Substitutions in a minibinder against a cyanobacterial DUF4351 protein

The target is a DUF4351 domain-containing protein from Cyanophyceae, possibly a single domain of it: MAKTLISRDLLQHWLNENVRHAHERGVETGKRQGFKDGQQAGAAFVLQILLEQRLGVLDADLHRWIAELSLSQLCALAVHLPQVTTPADLYAWLKQA

The starting binder is: SLLSDIEEIVIERISPTEVKITIYTGNLSEAQATAILVLVLFMVIMMFHKSGELVRKFILTIIDKDGRTITFTIEMTDEQLERMREFLRRLAQ

Predicted structure:
Amino acid sequence: MAKTLISRDLLQHWLNENVRHAHERGVETGKRQGFKDGQQAGAAFVLQILLEQRLGVLDADLHRWIAELSLSQLCALAVHLPQVTTPADLYAWLKQA
Amino acid sequence: SLLSDIEEIVIERISPTEVKITIYTGNLSEAQATAILVLVLFMVIMMFHKSGELVRKFILTIIDKDGRTITFTIEMTDEQLERMREFLRRLAQ
């Protein structure tokens, strides 16, 4: 059993490196409009998993809607997640986002 | 601001497919705990799947300064694992 310790400084360094890397890839592809960088894509993926834990399988429209949220909107959804107990709760939030 | 609430993260690989994550924090609101969960889970996915073996189960415990804990257990279905594999493949490009 292996343990890995990550201090706040290491976490900050990791975030800085991964934000810079994702930004460079987004610019390089030319198709990315800032919503598909690695940080945005990672947050969207994790939120989809967490929502599926709460609500069950999400339909394709909800998956796509979440995948296209900006990073700031994804952060707001994460903060709101404790209030989401039904798909209707999720739809209501998305309509106002 | 989320980073200012995280003091330390301890990650233990329990088995080839299971990881336990303990997150020591300062003040803890329900909203902050959920945001921290999203951030830390993303980090673990990015860091530990670089070794090639996919983690299916995550047990996350958030512990605040007063010793209060919140535990999240996430077990991915085969379909979710396949989406994770595809996500990681795209990021490697």

All structures and effects on binding described here are computed, not measured.

What happens when the starting binder takes M47T and M84A?

Prediction: It underperforms in silico, and the start remains the running best. Binder position 47, in the first helix, trades a nonpolar contact with target I6 for a hydrogen bond to target W14. A84, in the second helix, still reaches target F45. The new bond may not repay the lost packing, though the two substitutions cannot be judged separately.

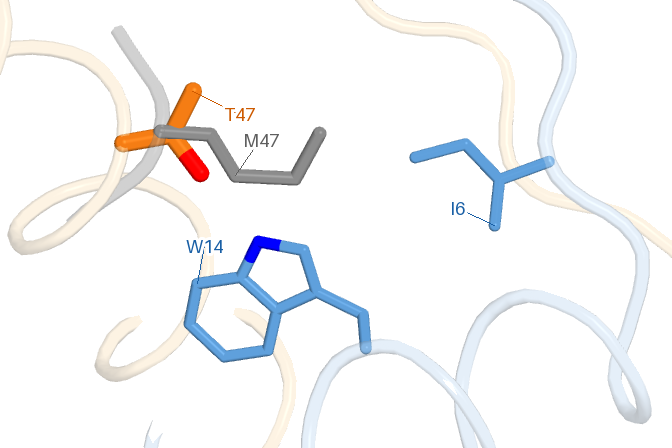
M47T beside target I6 and W14, with the old side chain gray, the new one orange and target residues blue. Dashes in these pictures mark polar contacts in a single prediction; the text counts only contacts that most of the models share.

How does the combination of E8D, T25L, E30D and M84A fare?

Prediction: It is expected to reduce affinity and is dropped. Binder D8 and A84 keep their contacts with target L5 and F45, and position 25 has no lasting contact either way. The shorter D30 no longer reaches target P82, and binder V10 loses target L5, so thinner packing may be responsible.

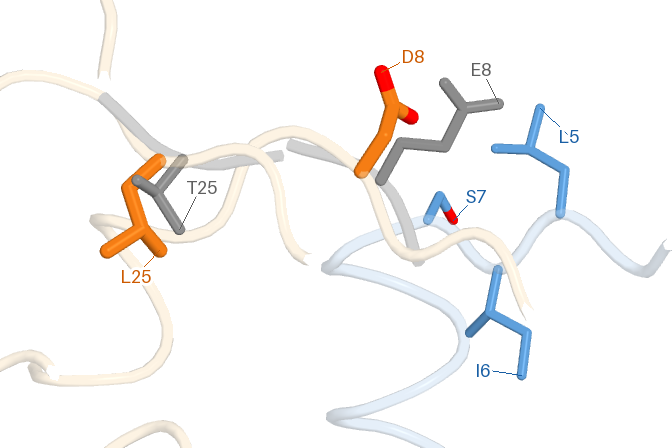
E8D and T25L, with target L5, I6 and S7.

What follows from L3K, F42L, M43Q and M84D?

Prediction: The variant underperforms badly in silico and is discarded. It cannot be placed reliably on the target. In the running best, binder L3 touches target L11, Q12 and L15, F42 lies on target G42, M43 meets target I6, L11 and W14, and M84 meets target F45. Putting polar or charged groups at three largely greasy sites plausibly does the damage.

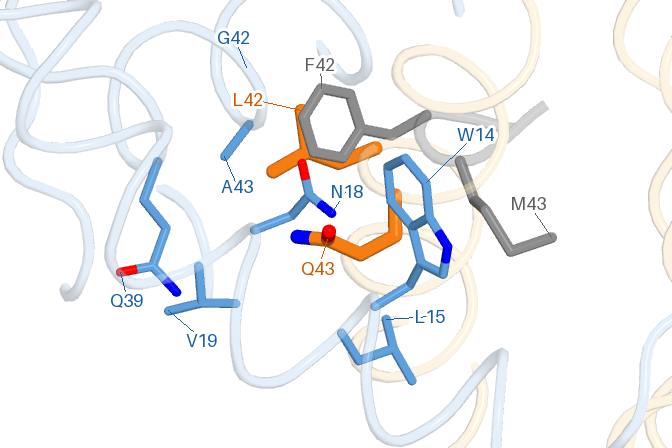
F42L and M43Q, with target W14, L15, N18, V19, Q39, G42 and A43.

What do R13Q, N27V, I74V and A92S do together?

Prediction: They are expected to reduce affinity, leaving the running best unchanged. Binder I74 rests against target L50 and Q53, which the smaller valine only grazes. Binder positions 13 and 92 lose backbone hydrogen bonds to target A2 and R25, while position 27 stays out of contact. Any of these losses could contribute.

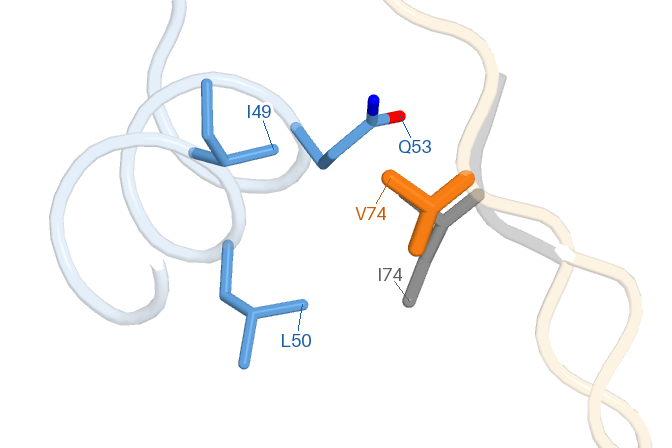
I74V, with target I49, L50 and Q53.

What is the effect of L39N with M43L?

Prediction: The pair outperforms the start in silico and becomes the running best. Binder position 39 holds no lasting contact before or after, and L43 keeps target W14 while giving up I6 and L11. Nearby, binder T34 gains a hydrogen bond to the backbone of target A78, and binder V38 reaches target A43. The first helix may sit better, though neither substitution can be credited alone.

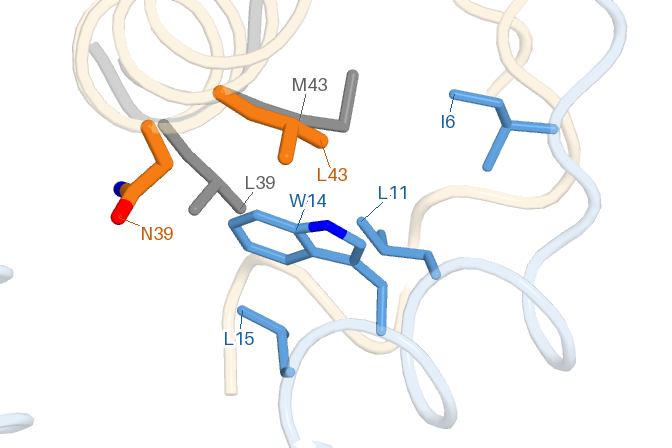
M43L and L39N, with target I6, L11, W14 and L15.

How does the running best respond to E7D, L37R, Q80E and F87Y?

Prediction: Expected affinity falls sharply, and the set is rejected. No dependable bound arrangement emerges. Binder E7 had paired its backbone with target R8. L37R puts a charge where leucine met target L50, Q80E puts an acid where glutamine hydrogen-bonded to the acidic target E52, and F87Y adds a hydroxyl by target A41, G42 and F45. Burial of polar groups and charge repulsion are both plausible causes.

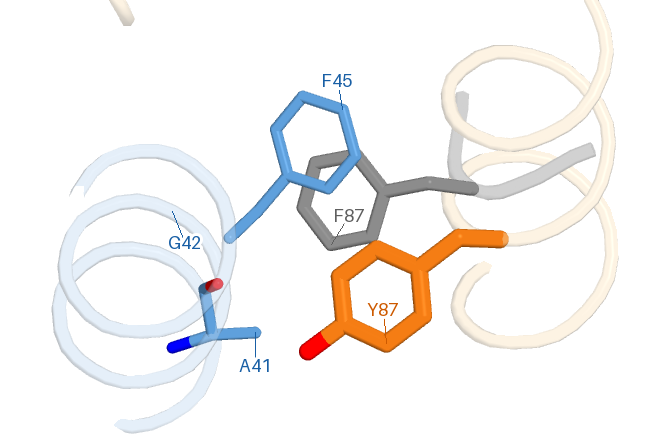
F87Y laid onto the earlier design's pose, with target A41, G42 and F45.

What comes of E8N and E12D?

Prediction: The variant performs about the same in silico, so the running best stays. In the binder's first strand, N8 still touches target L5, and D12 keeps target K3 while losing M1. This strand pairs with the target through its backbone, which may explain why modest polar swaps are tolerated.

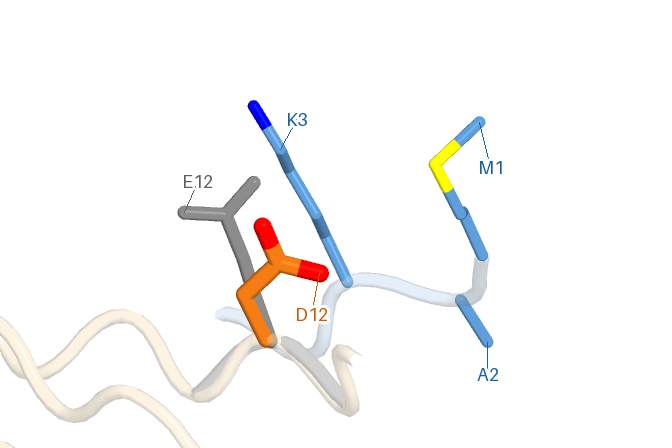
E12D, with target M1, A2 and K3.

How do S4Y and I9W affect the design?

Prediction: They are expected to reduce affinity greatly and are not kept. Binder position 4, in a loop, only brushes the target before and after. W9 still touches target L11 but loses the backbone hydrogen bond to target I6, and binder E7 loses its backbone pairing with target R8, though another hydrogen bond links them. The bulky indole may distort the paired strands.

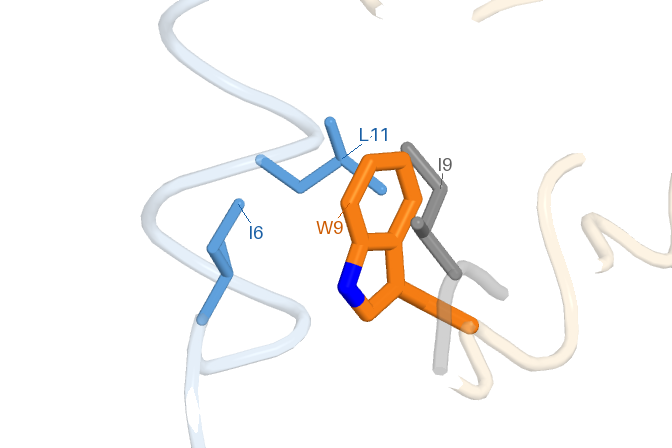
I9W, with target I6 and L11.

What about I9M, E12W, R13S and M84L?

Prediction: This variant underperforms in silico and is set aside. Binder M9 keeps the backbone bond to target I6 and touches I6 and L11. W12 retains target M1 and K3, S13 bonds to the backbone of target A2, and L84 retains target F45. These contacts do not explain the decline, although binder T34 does lose its hold on target A78 and P82.

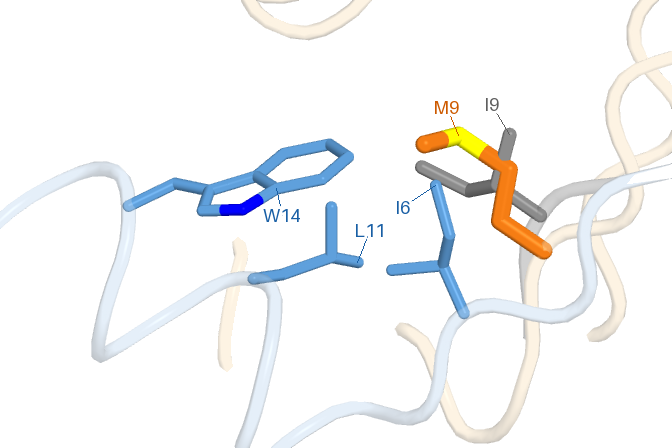
I9M, with target I6, L11 and W14.

Where do I9N and R83L lead?

Prediction: A large drop in affinity is expected, and the running best stands. The complex has no trustworthy geometry. Binder I9 had paired with target I6 and touched target L11, and asparagine is both polar and less suited to a strand. R83L removes the charge that formed a salt bridge with target E52. Either could be costly.

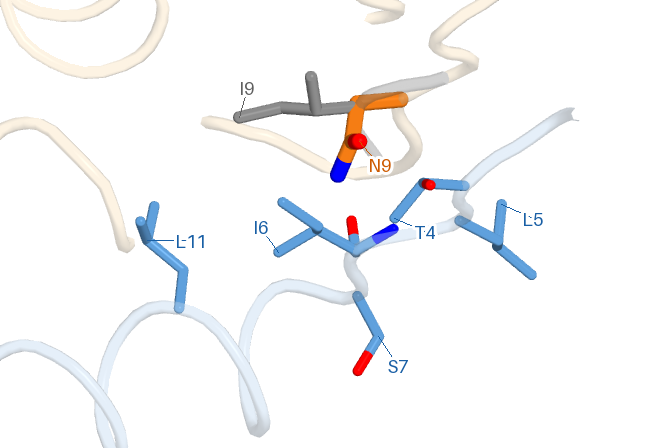
I9N laid onto the earlier design's pose, with target T4, L5, I6, S7 and L11.

What results from E12S, A31Y, V38I and F87V?

Prediction: The design underperforms in silico and is not carried forward. Binder Y31 extends its reach from target V79 to C75 and A76, but S12 only skims target K3, I38 loses target L47, and V87 loses target A41 and G42 while keeping F45. Added contact at one site apparently fails to offset a poorer fit elsewhere.

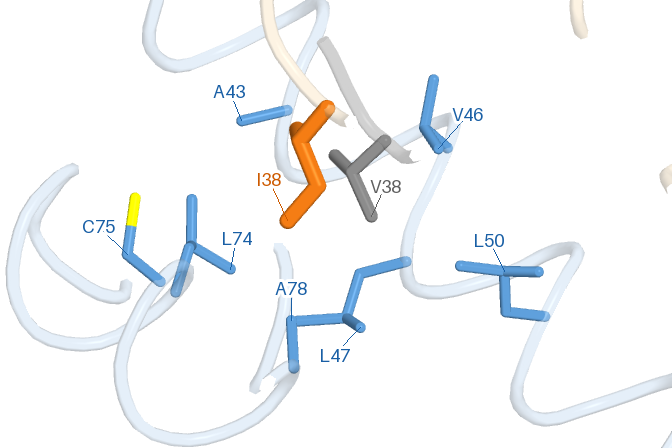
V38I, with target A43, V46, L47, L50, L74, C75 and A78.

How does the pair E8F and E30I compare?

Prediction: It is expected to reduce affinity, so the running best holds. Binder F8 touches target L5 just as glutamate did, while I30 loses target P82 and binder T34 loses its bond to target A78. Aspartate at position 30 also lost P82, suggesting that glutamate's length helps there.

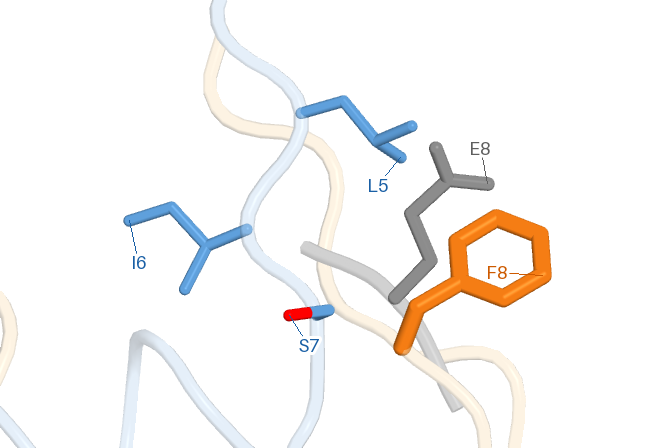
E8F, with target L5, I6 and S7.

What changes with T34N and F87L?

Prediction: Together they are expected to enhance affinity, and they join the running best. Binder position 34 exchanges its hydrogen bond to target A78 and contact with P82 for packing against A78 and L81. L87 keeps target A41 and F45 but leaves G42. Binder F42 and M76 now reach target F45, and binder L91 reaches target G38. Leucine may let its neighbours close in around F45.

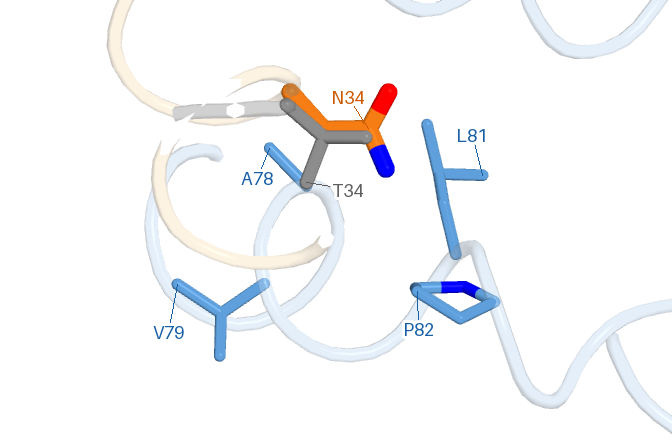
T34N, with target A78, V79, L81 and P82.

How do M46Q and L87F play out?

Prediction: They underperform in silico, and neither is adopted in this trial. Binder Q46 only just reaches target N18, where methionine had no lasting contact. F87 regains target G42, but binder F42 and M76 both lose target F45. This reversal supports the idea that the ring crowds out useful neighbours, although M46Q comes with it.

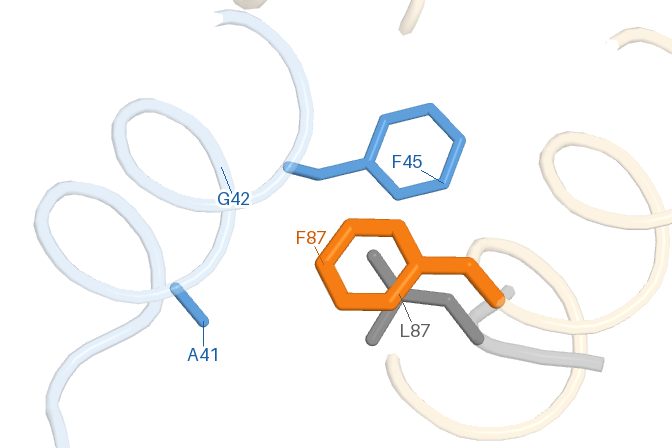
L87F, with target A41, G42 and F45.

What is the result of R13Q, A35V, M46Q and M84A?

Prediction: The combination outperforms the running best in silico and replaces it. Binder A35 only grazed target C75, A78 and V79, whereas V35 sits against A78, plausibly filling a small gap. Q13 keeps the backbone bond to target A2, Q46 has no lasting contact, and A84 keeps target F45. Those three all appeared in losing variants, which makes V35 an appealing but unproven explanation.

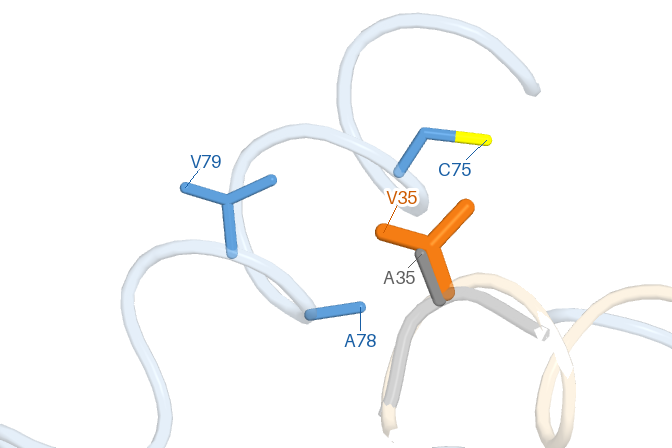
A35V, with target C75, A78 and V79.

What happens with E8R, I9E, V35F and A84E?

Prediction: They are expected to reduce affinity and are left out. The binder shifts on the target. Binder R8 loses target L5, and E9 touches target R8 and L11 but loses its backbone bond to I6. Binder E7 and I11 also lose their backbone pairing. F35 moves from target A78 to C75 and V79, binder N34 loses a hydrogen bond to A78, and E84 stays against target F45. Disrupted strand pairing is a likely contributor.

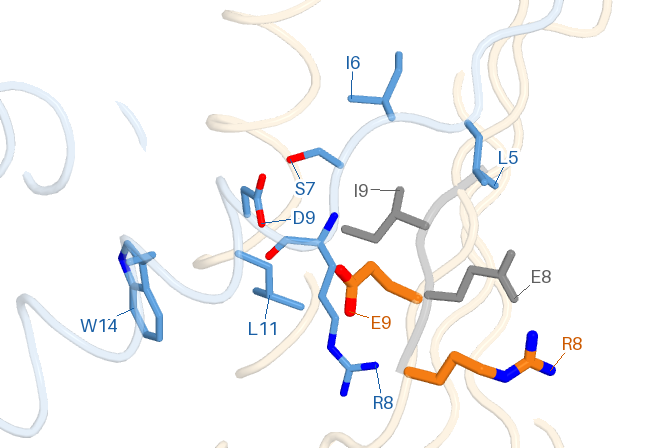
I9E and E8R, with target L5, I6, S7, R8, D9, L11 and W14.

The overall best design carries R13Q, T34N, A35V, L39N, M43L, M46Q, M84A and F87L, and far outperforms the start in silico, with a confidently predicted interface: SLLSDIEEIVIEQISPTEVKITIYTGNLSEAQANVILVNVLFLVIQMFHKSGELVRKFILTIIDKDGRTITFTIEMTDEQLERARELLRRLAQ

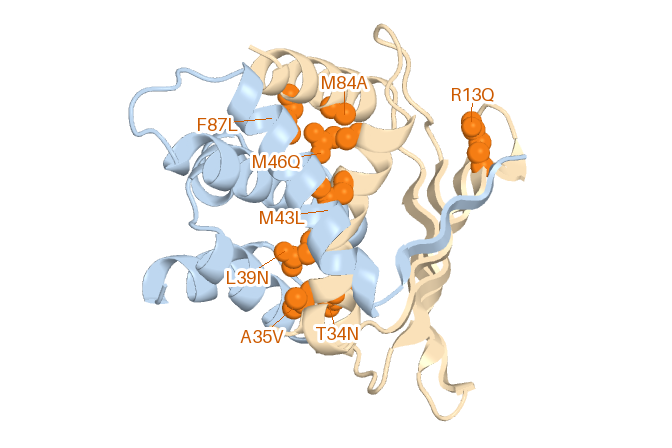
The final complex, with the target pale blue, the binder pale orange and the side chains that differ from the start as orange spheres.

What does this target want from a binder? The predictions favor a strand in which binder positions 7, 9, 11 and 13 pair with the backbone of target R8, I6, T4 and A2. Isoleucine suits position 9, since every variant replacing it fares worse, always alongside other substitutions. Positions 8 and 12 tolerate modest polar swaps.

Along the first helix, the predictions favor glutamate at binder position 30 against target P82, asparagine at 34 against target A78 and L81, and compact valines at 35 and 38 around target A78. Nonpolar binder L37, L41, F42, L43 and M47 cover target L50, V46, F45 and W14. In the second helix, leucine at 87 and alanine at 84 share target F45 with binder F42 and M76, while binder Q80 and R83 supply a hydrogen bond and a salt bridge to target E52.

The predictions disfavor sets of substitutions that put polar or charged groups on these nonpolar patches, disturb the strand pairing, or replace the partners of target E52. Larger side chains bring no reliable gain, and a snug fit appears to matter more than bulk.